# Nanobody recognition of an HxlR-family regulator through a helical, partly acidic site

## The acidic centre of the site

A single glutamate stands out at this site: it is the residue the starting binder contacts most widely, and it sits among nonpolar helical side chains. The target is a bacterial transcriptional regulator of the HxlR family, and the binder is a nanobody. All structures and all effects on binding described here are computed; none has been measured in a laboratory.

Target sequence: MIKENLKKFELIEDCPVRSVLDRVGDKWSILVITILGECGTLRFNELNAVIGTISQKMLTVTLKTLEADGLISRKIYPQVPPRVEYSLTPLGESLLPAMSLLVDWALKNMPAIQASRKEYSQRKVLV

Starting nanobody sequence: QVQLQESGGGLVQSGGSLRLSCAASRNLAGAFSQGWYRQAPGNQRELVASILRFGIIVYVDSVKGRFTISRDIAENTVYLQMNSLNPEDTAVYYCKGREFSSVGSDKYWGKGTQVTVSS

Backbone model:
């Protein structure tokens, strides 16, 4: 019992979940994974256009991070000019349920969060 | 389980219009996506249009400007307005819904409705 609790504590300190969250827990990663999950395969400019609000630099960084983590694949087709496409890997597909649950929570609770933010900013403390 | 039922398919002349309807057996307003796919003979099923979360609507390039996807949440129905149809739009059109749980994803497909565009 006590040794098992110490092992859980050590795993939390070295937890691979924290490593994943540091890289893919941002809104751009969630949007890319969501869009690819529905659309299947898209090119860079198609992803950029669907999101609409992301810079090309940020989309590039996001795609590189997701590819490095094995969540998306990049395929180059041998044609002239070369066609480059992005899609989810099976690992990336497996992430969709977890991300969808977090998004569901956020959407349900956004009114309460916004009310709390407004109240907090109105309670400025003077020194 | 969710049942999806398409209607509104048929035969139409090139340049014509059709409106497809997809009725769901329960409310899917909170779903990951609701959309339309099509499959022509000898081809893979392809995305036509979909409503995703965050107000994102996607269309395949070949239908942009001609097709409009919409949803009536009160009637649990998704529509595809198809204008300026051409023979290349001939296919079986399928309604799709997708939901997630903590353990996976559920995909719901209708039985399909035939759309035939004559030249």
């Amino acid at each position: 019992m006590i040794k098992e609790n110490l092992k859980k504590f050590e795993l939390i300190e070295d937890c691979p979940v924290r490593s994943v969250l540091d890289r893919v827990g941002d809104k751009w990663s969630i949007l890319v994974i969501t869009i690819l999950g529905e659309c299947g395969t898209l090119r860079f400019n198609e992803l950029n256009a669907v999101i609409g609000t992301i810079s090309q630099k940020m989309l590039t960084v996001t795609l590189k991070t997701l590819e490095a983590d094995g969540l998306i694949s990049r395929k180059i087709y041998p044609q002239v000019p070369p066609r480059v496409e992005y899609s989810l890997t099976p690992l990336g597909e497996s992430l969709l349920p977890a991300m969808s649950l977090l998004v569901d929570w956020a959407l349900k609770n956004m009114p309460a969060i916004q009310a709390s933010r407004k109240e907090y900013s109105q309670r400025k403390v003077l020194v | 389980q969710v049942q999806l039922q398409e209607s509104g398919g048929g035969l139409v002349q090139s340049g014509g219009s059709l409106r497809l309807s997809c009725a769901a057996s329960r409310n899917l307003a909170g779903a990951f996506s609701q959309g339309w796919y099509r499959q022509a003979p000898g081809n893979q099923r392809e995305l036509v249009a979909s409503i995703l979360r965050f107000g994102i609507i996607v269309y395949v390039d070949s239908v942009k400007g001609r097709f409009t996807i919409s949803r009536d949440i009160a009637e649990n129905t998704v529509y595809l307005q198809m204008n300026s149809l051409n023979p290349e739009d001939t296919a079986v059109y399928y309604c799709k819904g997708r939901e997630f749980s903590s353990v996976g994803s559920d995909k719901y497909w209708g039985k399909g409705t035939q759309v035939t565009v004559s030249s």

Numbering runs sequentially along each chain and does not follow an antibody scheme. The glutamate is target Glu38. In the starting model, binder Ser33 and Ser50 hydrogen-bond to it, Lys96 forms a salt bridge with it, and Phe32 and Leu52 lie against it. Around it, CDR2 covers target Leu31, Ile35, Cys39, Val50 and Val103, while binder Arg53 pairs with target Asp104. CDR3 reaches target Leu96, Pro97 and Ser100 through Phe100. Each step below applies one or more substitutions to the incumbent, the best design up to that point.

## The CDR3 aromatic and its surroundings

The first step is p.Phe100Tyr in CDR3. Phe100 rests on target Leu96, Pro97 and Ser100. Predicted binding is essentially unchanged, and the starting design stays the incumbent. Tyr100 keeps the same three neighbours, probably because it retains the aromatic ring.

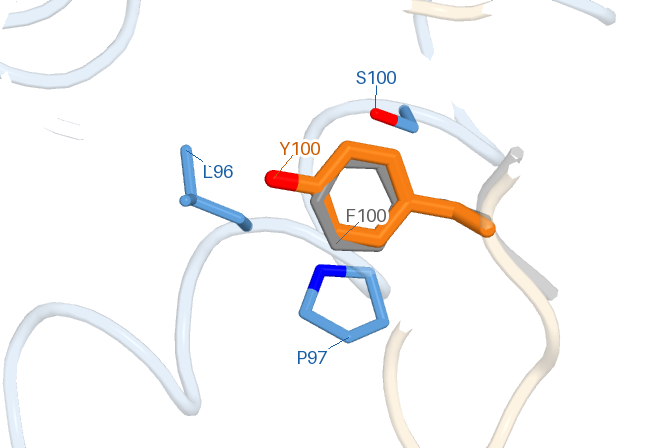
Close-up of p.Phe100Tyr, with the old side chain in gray, the new one in orange and target Leu96, Pro97 and Ser100 in blue. Here and below, any dashes link polar atoms that lie close in one sampled model; some don't hold up in repeat predictions, and the text doesn't count them.

The next step combines p.Phe32Leu + p.Ile56His + p.Arg98Val. Phe32 contacts target Thr34, Glu38 and Leu96; Ile56 contacts Ile35; Arg98 hydrogen-bonds to the backbone of Gly37 and forms a salt bridge with Glu93. Predicted binding is reduced, so none of the three is kept. The model gives no reliable placement for the new side chains. Valine cannot replace arginine's polar and charged interactions, which may contribute, but the three effects cannot be separated.

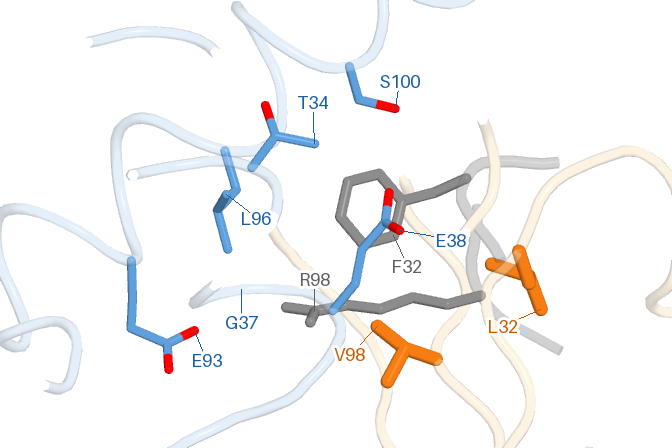
Close-up of p.Arg98Val and p.Phe32Leu, with target Thr34, Gly37, Glu38, Glu93, Leu96 and Ser100.

## CDR2 and the neighbouring serine

The third step, p.Leu52Val + p.Phe54Leu + p.Val58Pro, reshapes CDR2. Leu52 touches target Ile35 and Glu38, Phe54 touches Leu31 and Val103, and Val58 touches Cys39 and Val50. Predicted binding is improved, and all three substitutions carry forward. Val52 now meets only Glu38 and Leu54 only Val103, while Pro58 holds both of its neighbours. Elsewhere, Arg53 gains a hydrogen bond to the backbone of target Ser100, and Ile56 reaches Thr34. The smaller side chains may let the loop settle differently, though no single substitution can be credited.

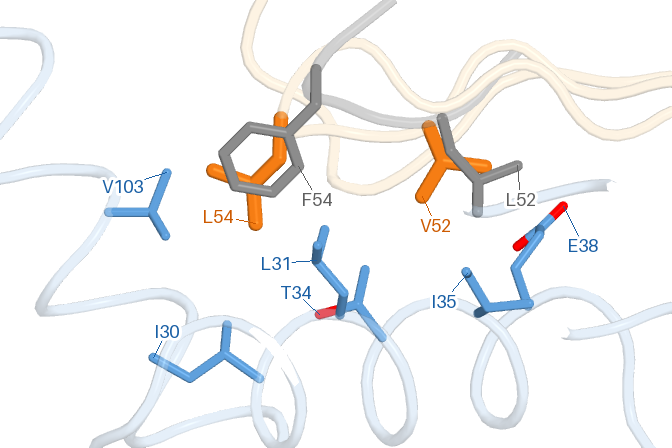
Close-up of p.Phe54Leu and p.Leu52Val, with target Ile30, Leu31, Thr34, Ile35, Glu38 and Val103.

With that design as the incumbent, p.Ser33Asn is tested alone. Ser33, in CDR1, lies against target Glu38 and hydrogen-bonds to it. Predicted binding is strongly reduced, and Ser33 stays. Asn33 has no dependable modelled position. It is also polar, so its larger size is the likelier problem, although no contacts are available to confirm this.

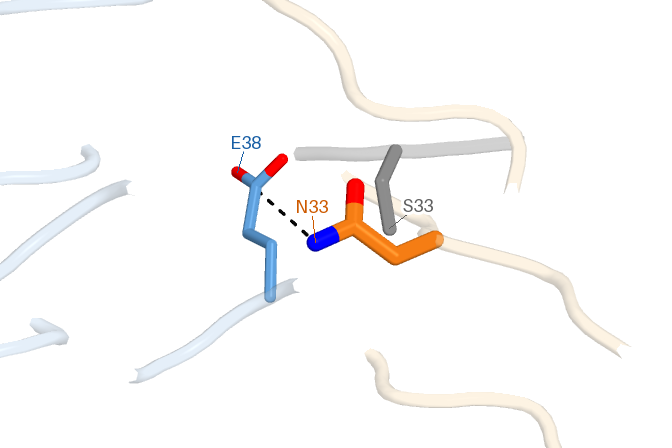
Close-up of p.Ser33Asn beside target Glu38.

The following step is p.Val52Tyr + p.Ile56Tyr + p.Ser101Pro. Val52 rests on target Glu38, Ile56 on Leu31, Thr34 and Ile35, and Ser101 only grazes Pro97. This combination, too, strongly reduces predicted binding and is dropped. The new residues cannot be placed with confidence. Two bulky tyrosines may crowd a surface that had held compact aliphatic side chains, but the proline could also be responsible.

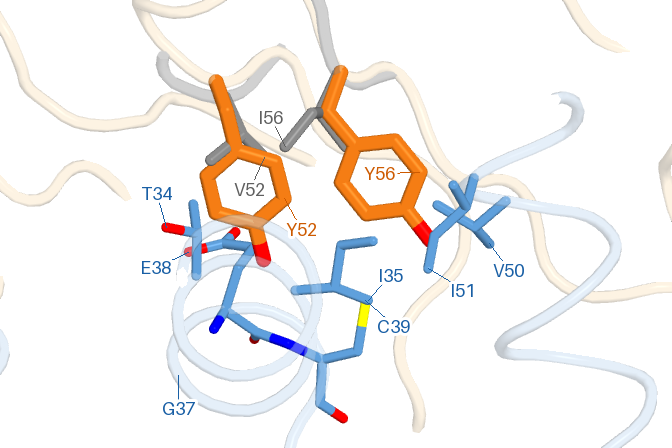
Close-up of p.Ile56Tyr and p.Val52Tyr, laid onto the earlier design's pose, with target Thr34, Ile35, Gly37, Glu38, Cys39, Val50 and Ile51.

Next comes p.Ser33Val + p.Arg53His + p.Phe100Val. Besides the Ser33 and Phe100 contacts already described, the step alters Arg53, which hydrogen-bonds to the backbone of target Ser100, lies against Val103 and forms a salt bridge with Asp104. Predicted binding falls sharply, and the incumbent is retained. No trustworthy new contacts emerge. Valine at position 33 cannot hydrogen-bond to Glu38 through its side chain, one plausible cost among three.

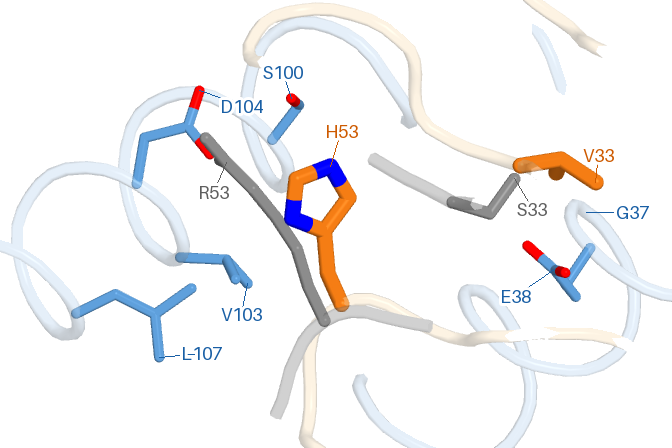
Close-up of p.Arg53His and p.Ser33Val, with target Gly37, Glu38, Ser100, Val103, Asp104 and Leu107.

A related step, p.Ser33Arg + p.Ser50Ala + p.Arg53Lys, changes both serines that hydrogen-bond to target Glu38, together with the same Arg53. The result is again a large predicted reduction, and nothing is carried forward. The pose of the new side chains is unresolved. Alanine at position 50 removes a hydrogen-bonding group, which probably hurts, but its share of the loss is unknown.

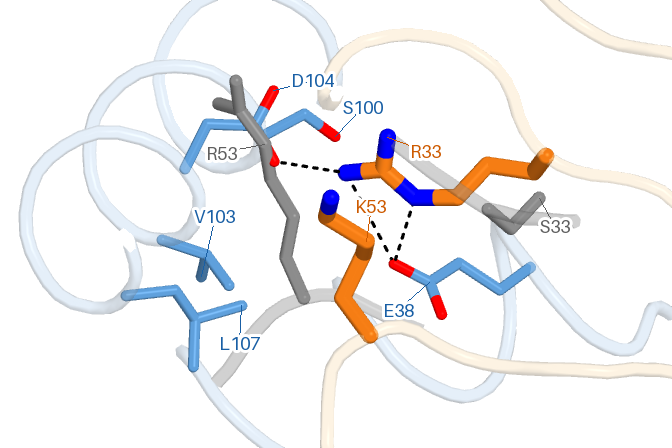
Close-up of p.Arg53Lys and p.Ser33Arg, with target Glu38, Ser100, Val103, Asp104 and Leu107.

## The CDR2 edge and the Ser100 side

The step p.Pro58Ala isolates one of the carried substitutions. Pro58 covers target Cys39 and Val50. Predicted binding is reduced, so Pro58 remains. Ala58 merely skims Cys39 and no longer meets Val50, which suggests that its smaller side chain leaves too little nonpolar contact.

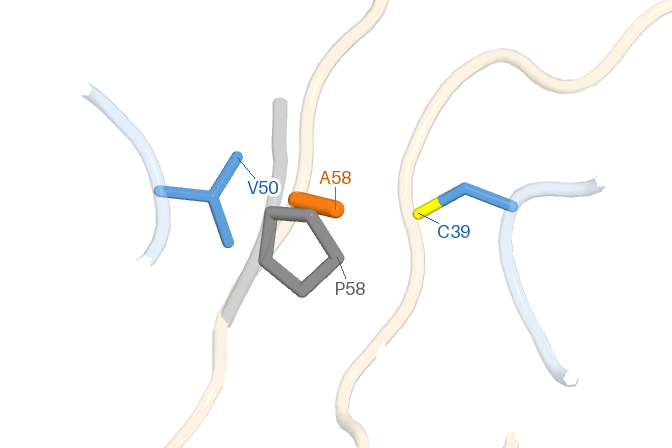
Close-up of p.Pro58Ala, with target Cys39 and Val50.

In p.Arg53Gln, the residue replaced is the arginine that reaches the Ser100 backbone, Val103 and Asp104 of the target. Predicted binding is improved, and Gln53 joins the incumbent. It keeps the hydrogen bond to the Ser100 backbone, adds one to Ser100 itself, and lies against Ser100 and Val103. The Asp104 salt bridge disappears, as does Ser33's packing against Glu38. A neutral polar side chain seems to suit Ser100 well, though the contacts alone do not show why this outweighs the lost salt bridge.

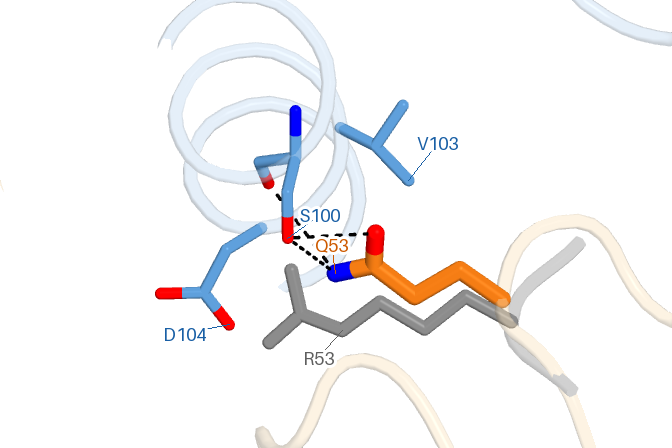
Close-up of p.Arg53Gln, with target Ser100, Val103 and Asp104.

The step after that is p.Gly30Asn + p.Val52Leu + p.Ile56Thr. Gly30 makes slight contact with target Asp104, Val52 rests on Glu38, and Ile56 spans Leu31, Thr34 and Ile35. Predicted binding is improved once more, and all three enter the incumbent; position 52 thereby returns to its starting leucine. Asn30 now meets Leu107, Leu52 covers Ile35 as well as Glu38, and Thr56 keeps only Ile35. Ser33 again lies against Glu38. The longer leucine plausibly restores the Ile35 contact, but the gain belongs to the combination.

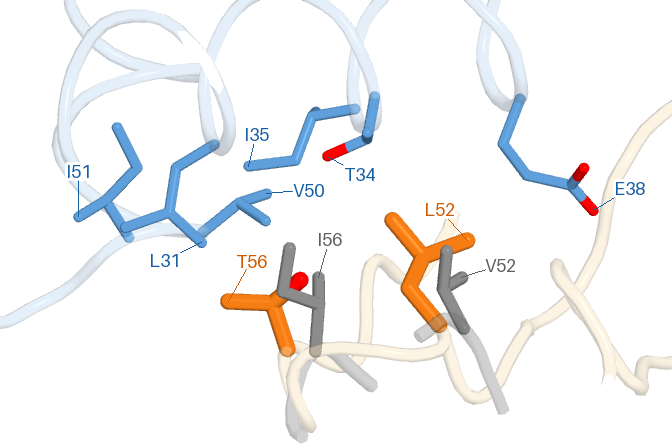
Close-up of p.Ile56Thr and p.Val52Leu, with target Leu31, Thr34, Ile35, Glu38, Val50 and Ile51.

## CDR3 against Leu96, Pro97 and Ser100

The substitutions p.Ser50Arg + p.Phe100Met + p.Ser102Trp come next. Ser50 hydrogen-bonds to target Glu38, Phe100 covers Leu96, Pro97 and Ser100, and Ser102 only brushes Leu101. Predicted binding is strongly reduced, leaving the incumbent in place. The model does not settle the new side chains. Arginine's charge is opposite to that of Glu38, so its much greater size may be what counts against it, but the step does not isolate this.

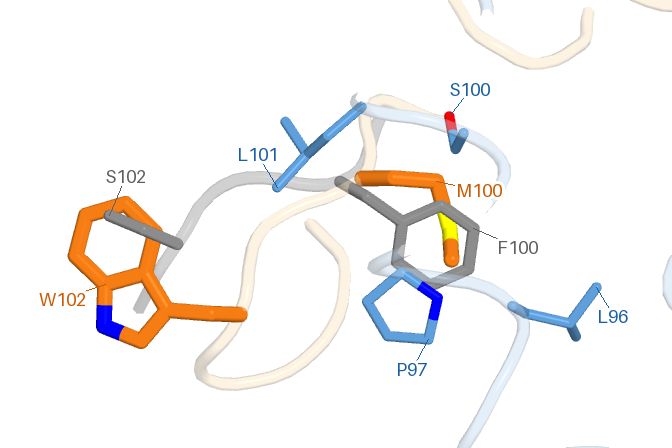
Close-up of p.Phe100Met and p.Ser102Trp, laid onto the earlier design's pose, with target Leu96, Pro97, Ser100 and Leu101.

Another combination is p.Ser50Pro + p.Lys96Ser + p.Phe100Met. Ser50 and Phe100 have the roles just described, while Lys96 now has only marginal contact with target Glu38. A large predicted loss follows, and all three are discarded. Their new contacts remain uncertain. Proline offers no side-chain hydrogen bond to Glu38, a possible contributor.

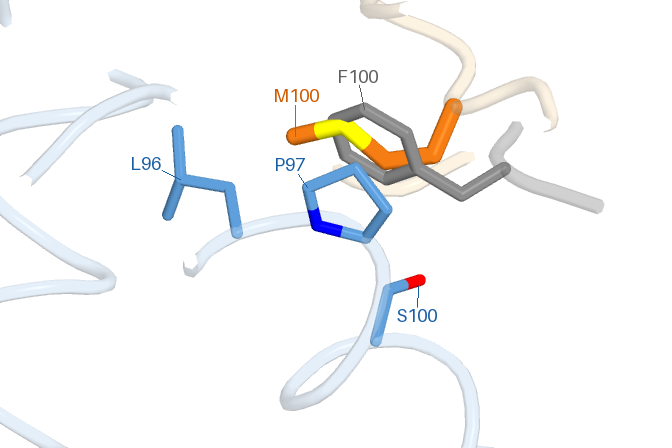
Close-up of p.Phe100Met, with target Leu96, Pro97 and Ser100.

In p.Phe100Trp + p.Ser101Phe + p.Ser102Phe, the same Phe100 changes along with two serines that each lightly touch target Leu101. Predicted binding is much reduced, and the incumbent stands. The arrangement of the new aromatics is unclear. Three large side chains in a row may simply be too bulky here.

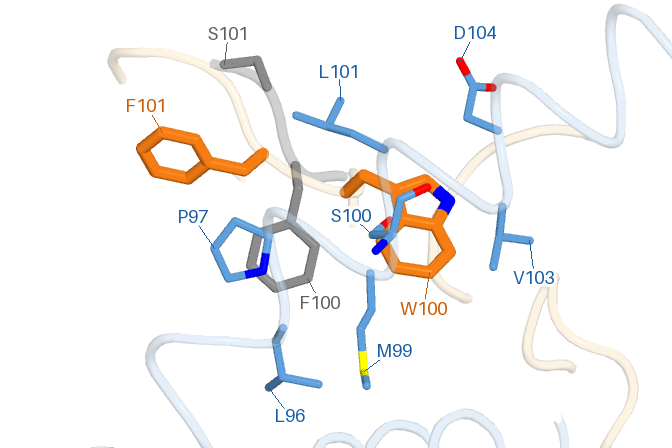
Close-up of p.Phe100Trp and p.Ser101Phe, laid onto the earlier design's pose, with target Leu96, Pro97, Met99, Ser100, Leu101, Val103 and Asp104.

The substitution p.Phe100Tyr is then repeated in the current incumbent, where Phe100 still covers target Leu96, Pro97 and Ser100. Predicted binding is again about the same, and Phe100 is kept. Tyr100 preserves all three contacts, and binder Arg98 gains a salt bridge with Glu38 that brings no evident benefit. The shared aromatic ring likely explains the equivalence.

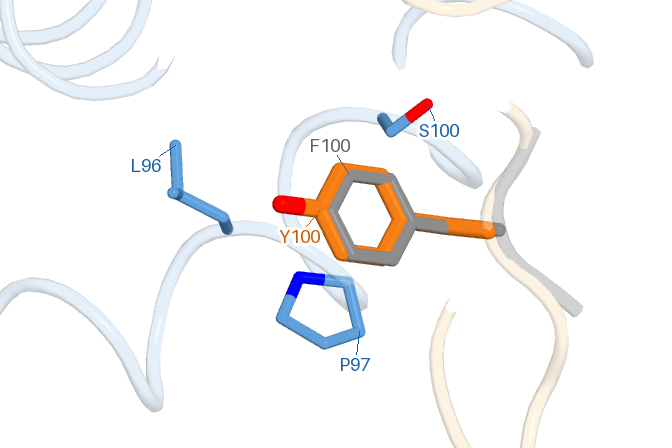
Close-up of p.Phe100Tyr in the later design, with target Leu96, Pro97 and Ser100.

## From CDR1 back to position 53

The step p.Phe32Gly + p.Leu54Met + p.Ser101Tyr spans three loops. Phe32 contacts target Thr34, Glu38 and Leu96; Leu54 contacts Leu31 and Val103; Ser101 barely meets Leu101. Predicted binding is strongly reduced, and none is adopted. Met54 keeps both of Leu54's contacts, and Tyr101 adds only a faint touch on Pro97. Gly32 loses all three Phe32 contacts for a slight one with Ser100. Asn30 leaves Leu107, while Arg98 gains a salt bridge with Glu93. The missing aromatic side chain at position 32 is the most visible loss, though not an isolated one.

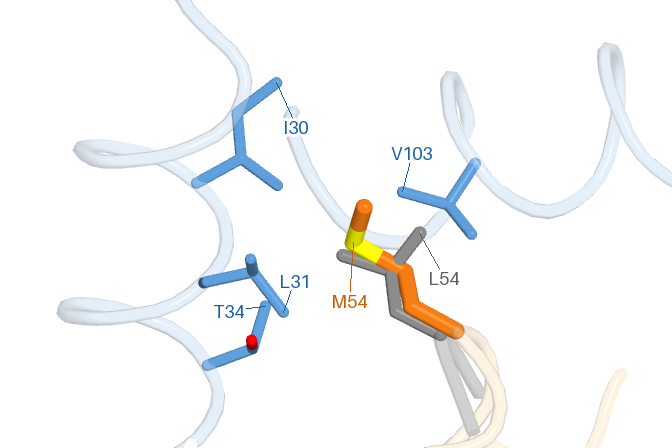
Close-up of p.Leu54Met, with target Ile30, Leu31, Thr34 and Val103.

The step p.Gln53Leu replaces the glutamine that hydrogen-bonds to target Ser100 and its backbone while lying against Ser100 and Val103. Predicted binding is strongly reduced, and Gln53 stays. Leu53 still covers Ser100 and Val103, and Asn30 moves against Asp104, but both hydrogen bonds are gone. Since leucine's side chain cannot form them, their loss is the likely cause.

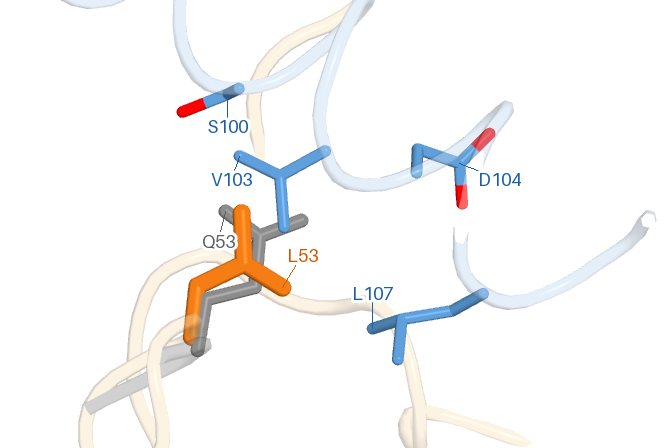
Close-up of p.Gln53Leu, with target Ser100, Val103, Asp104 and Leu107.

The best design overall is therefore the incumbent formed by p.Gly30Asn + p.Val52Leu + p.Ile56Thr. Relative to the start, it carries Asn30, Gln53, Leu54, Thr56 and Pro58, and its predicted binding is strongly improved.

Final nanobody sequence: QVQLQESGGGLVQSGGSLRLSCAASRNLANAFSQGWYRQAPGNQRELVASILQLGTIPYVDSVKGRFTISRDIAENTVYLQMNSLNPEDTAVYYCKGREFSSVGSDKYWGKGTQVTVSS

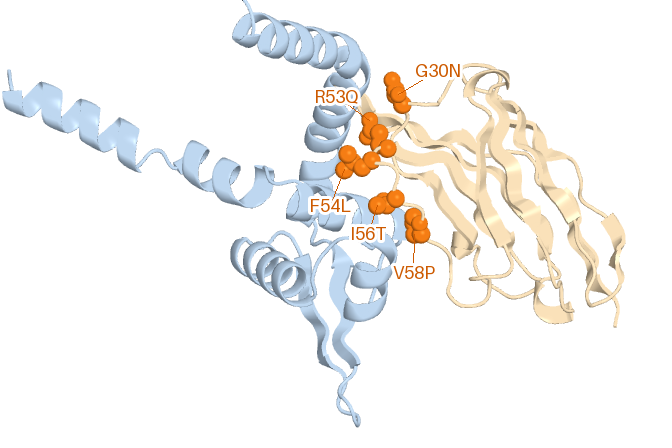
The whole final complex, with the target in pale blue, the binder in pale orange and the side chains that differ from the start as orange spheres.

## What this target wants from a binder

The predictions favor small, polar residues facing target Glu38. Ser33 is the clearer case, since asparagine alone is strongly unfavorable there; Ser50 was changed only in combinations, all of them poor. At position 53, they favor a neutral side chain that can hydrogen-bond to Ser100: glutamine surpasses arginine, and leucine fails despite keeping its nonpolar contacts.

Around these polar points, the surface calls for fitted nonpolar cover. Proline at position 58 is preferred to alanine against Cys39 and Val50. Leucines at 52 and 54 suit Ile35, Leu31 and Val103, and threonine at 56 is compatible with Ile35, but these choices were tested only in groups. At position 100, phenylalanine and tyrosine serve equally well over Leu96, Pro97 and Ser100; valine, methionine and tryptophan appear only in losing combinations.

Keeping Phe32 and Arg98 is prudent, although neither was tested alone. The predictions also advise against enlarging Ser33, removing hydrogen-bonding ability at position 53 or trimming Pro58. Clusters of bulky residues at 101 and 102 look risky, with the same caution about combined changes. Binder Asp61 remains near target Glu46, a pairing of like charges that no step examines.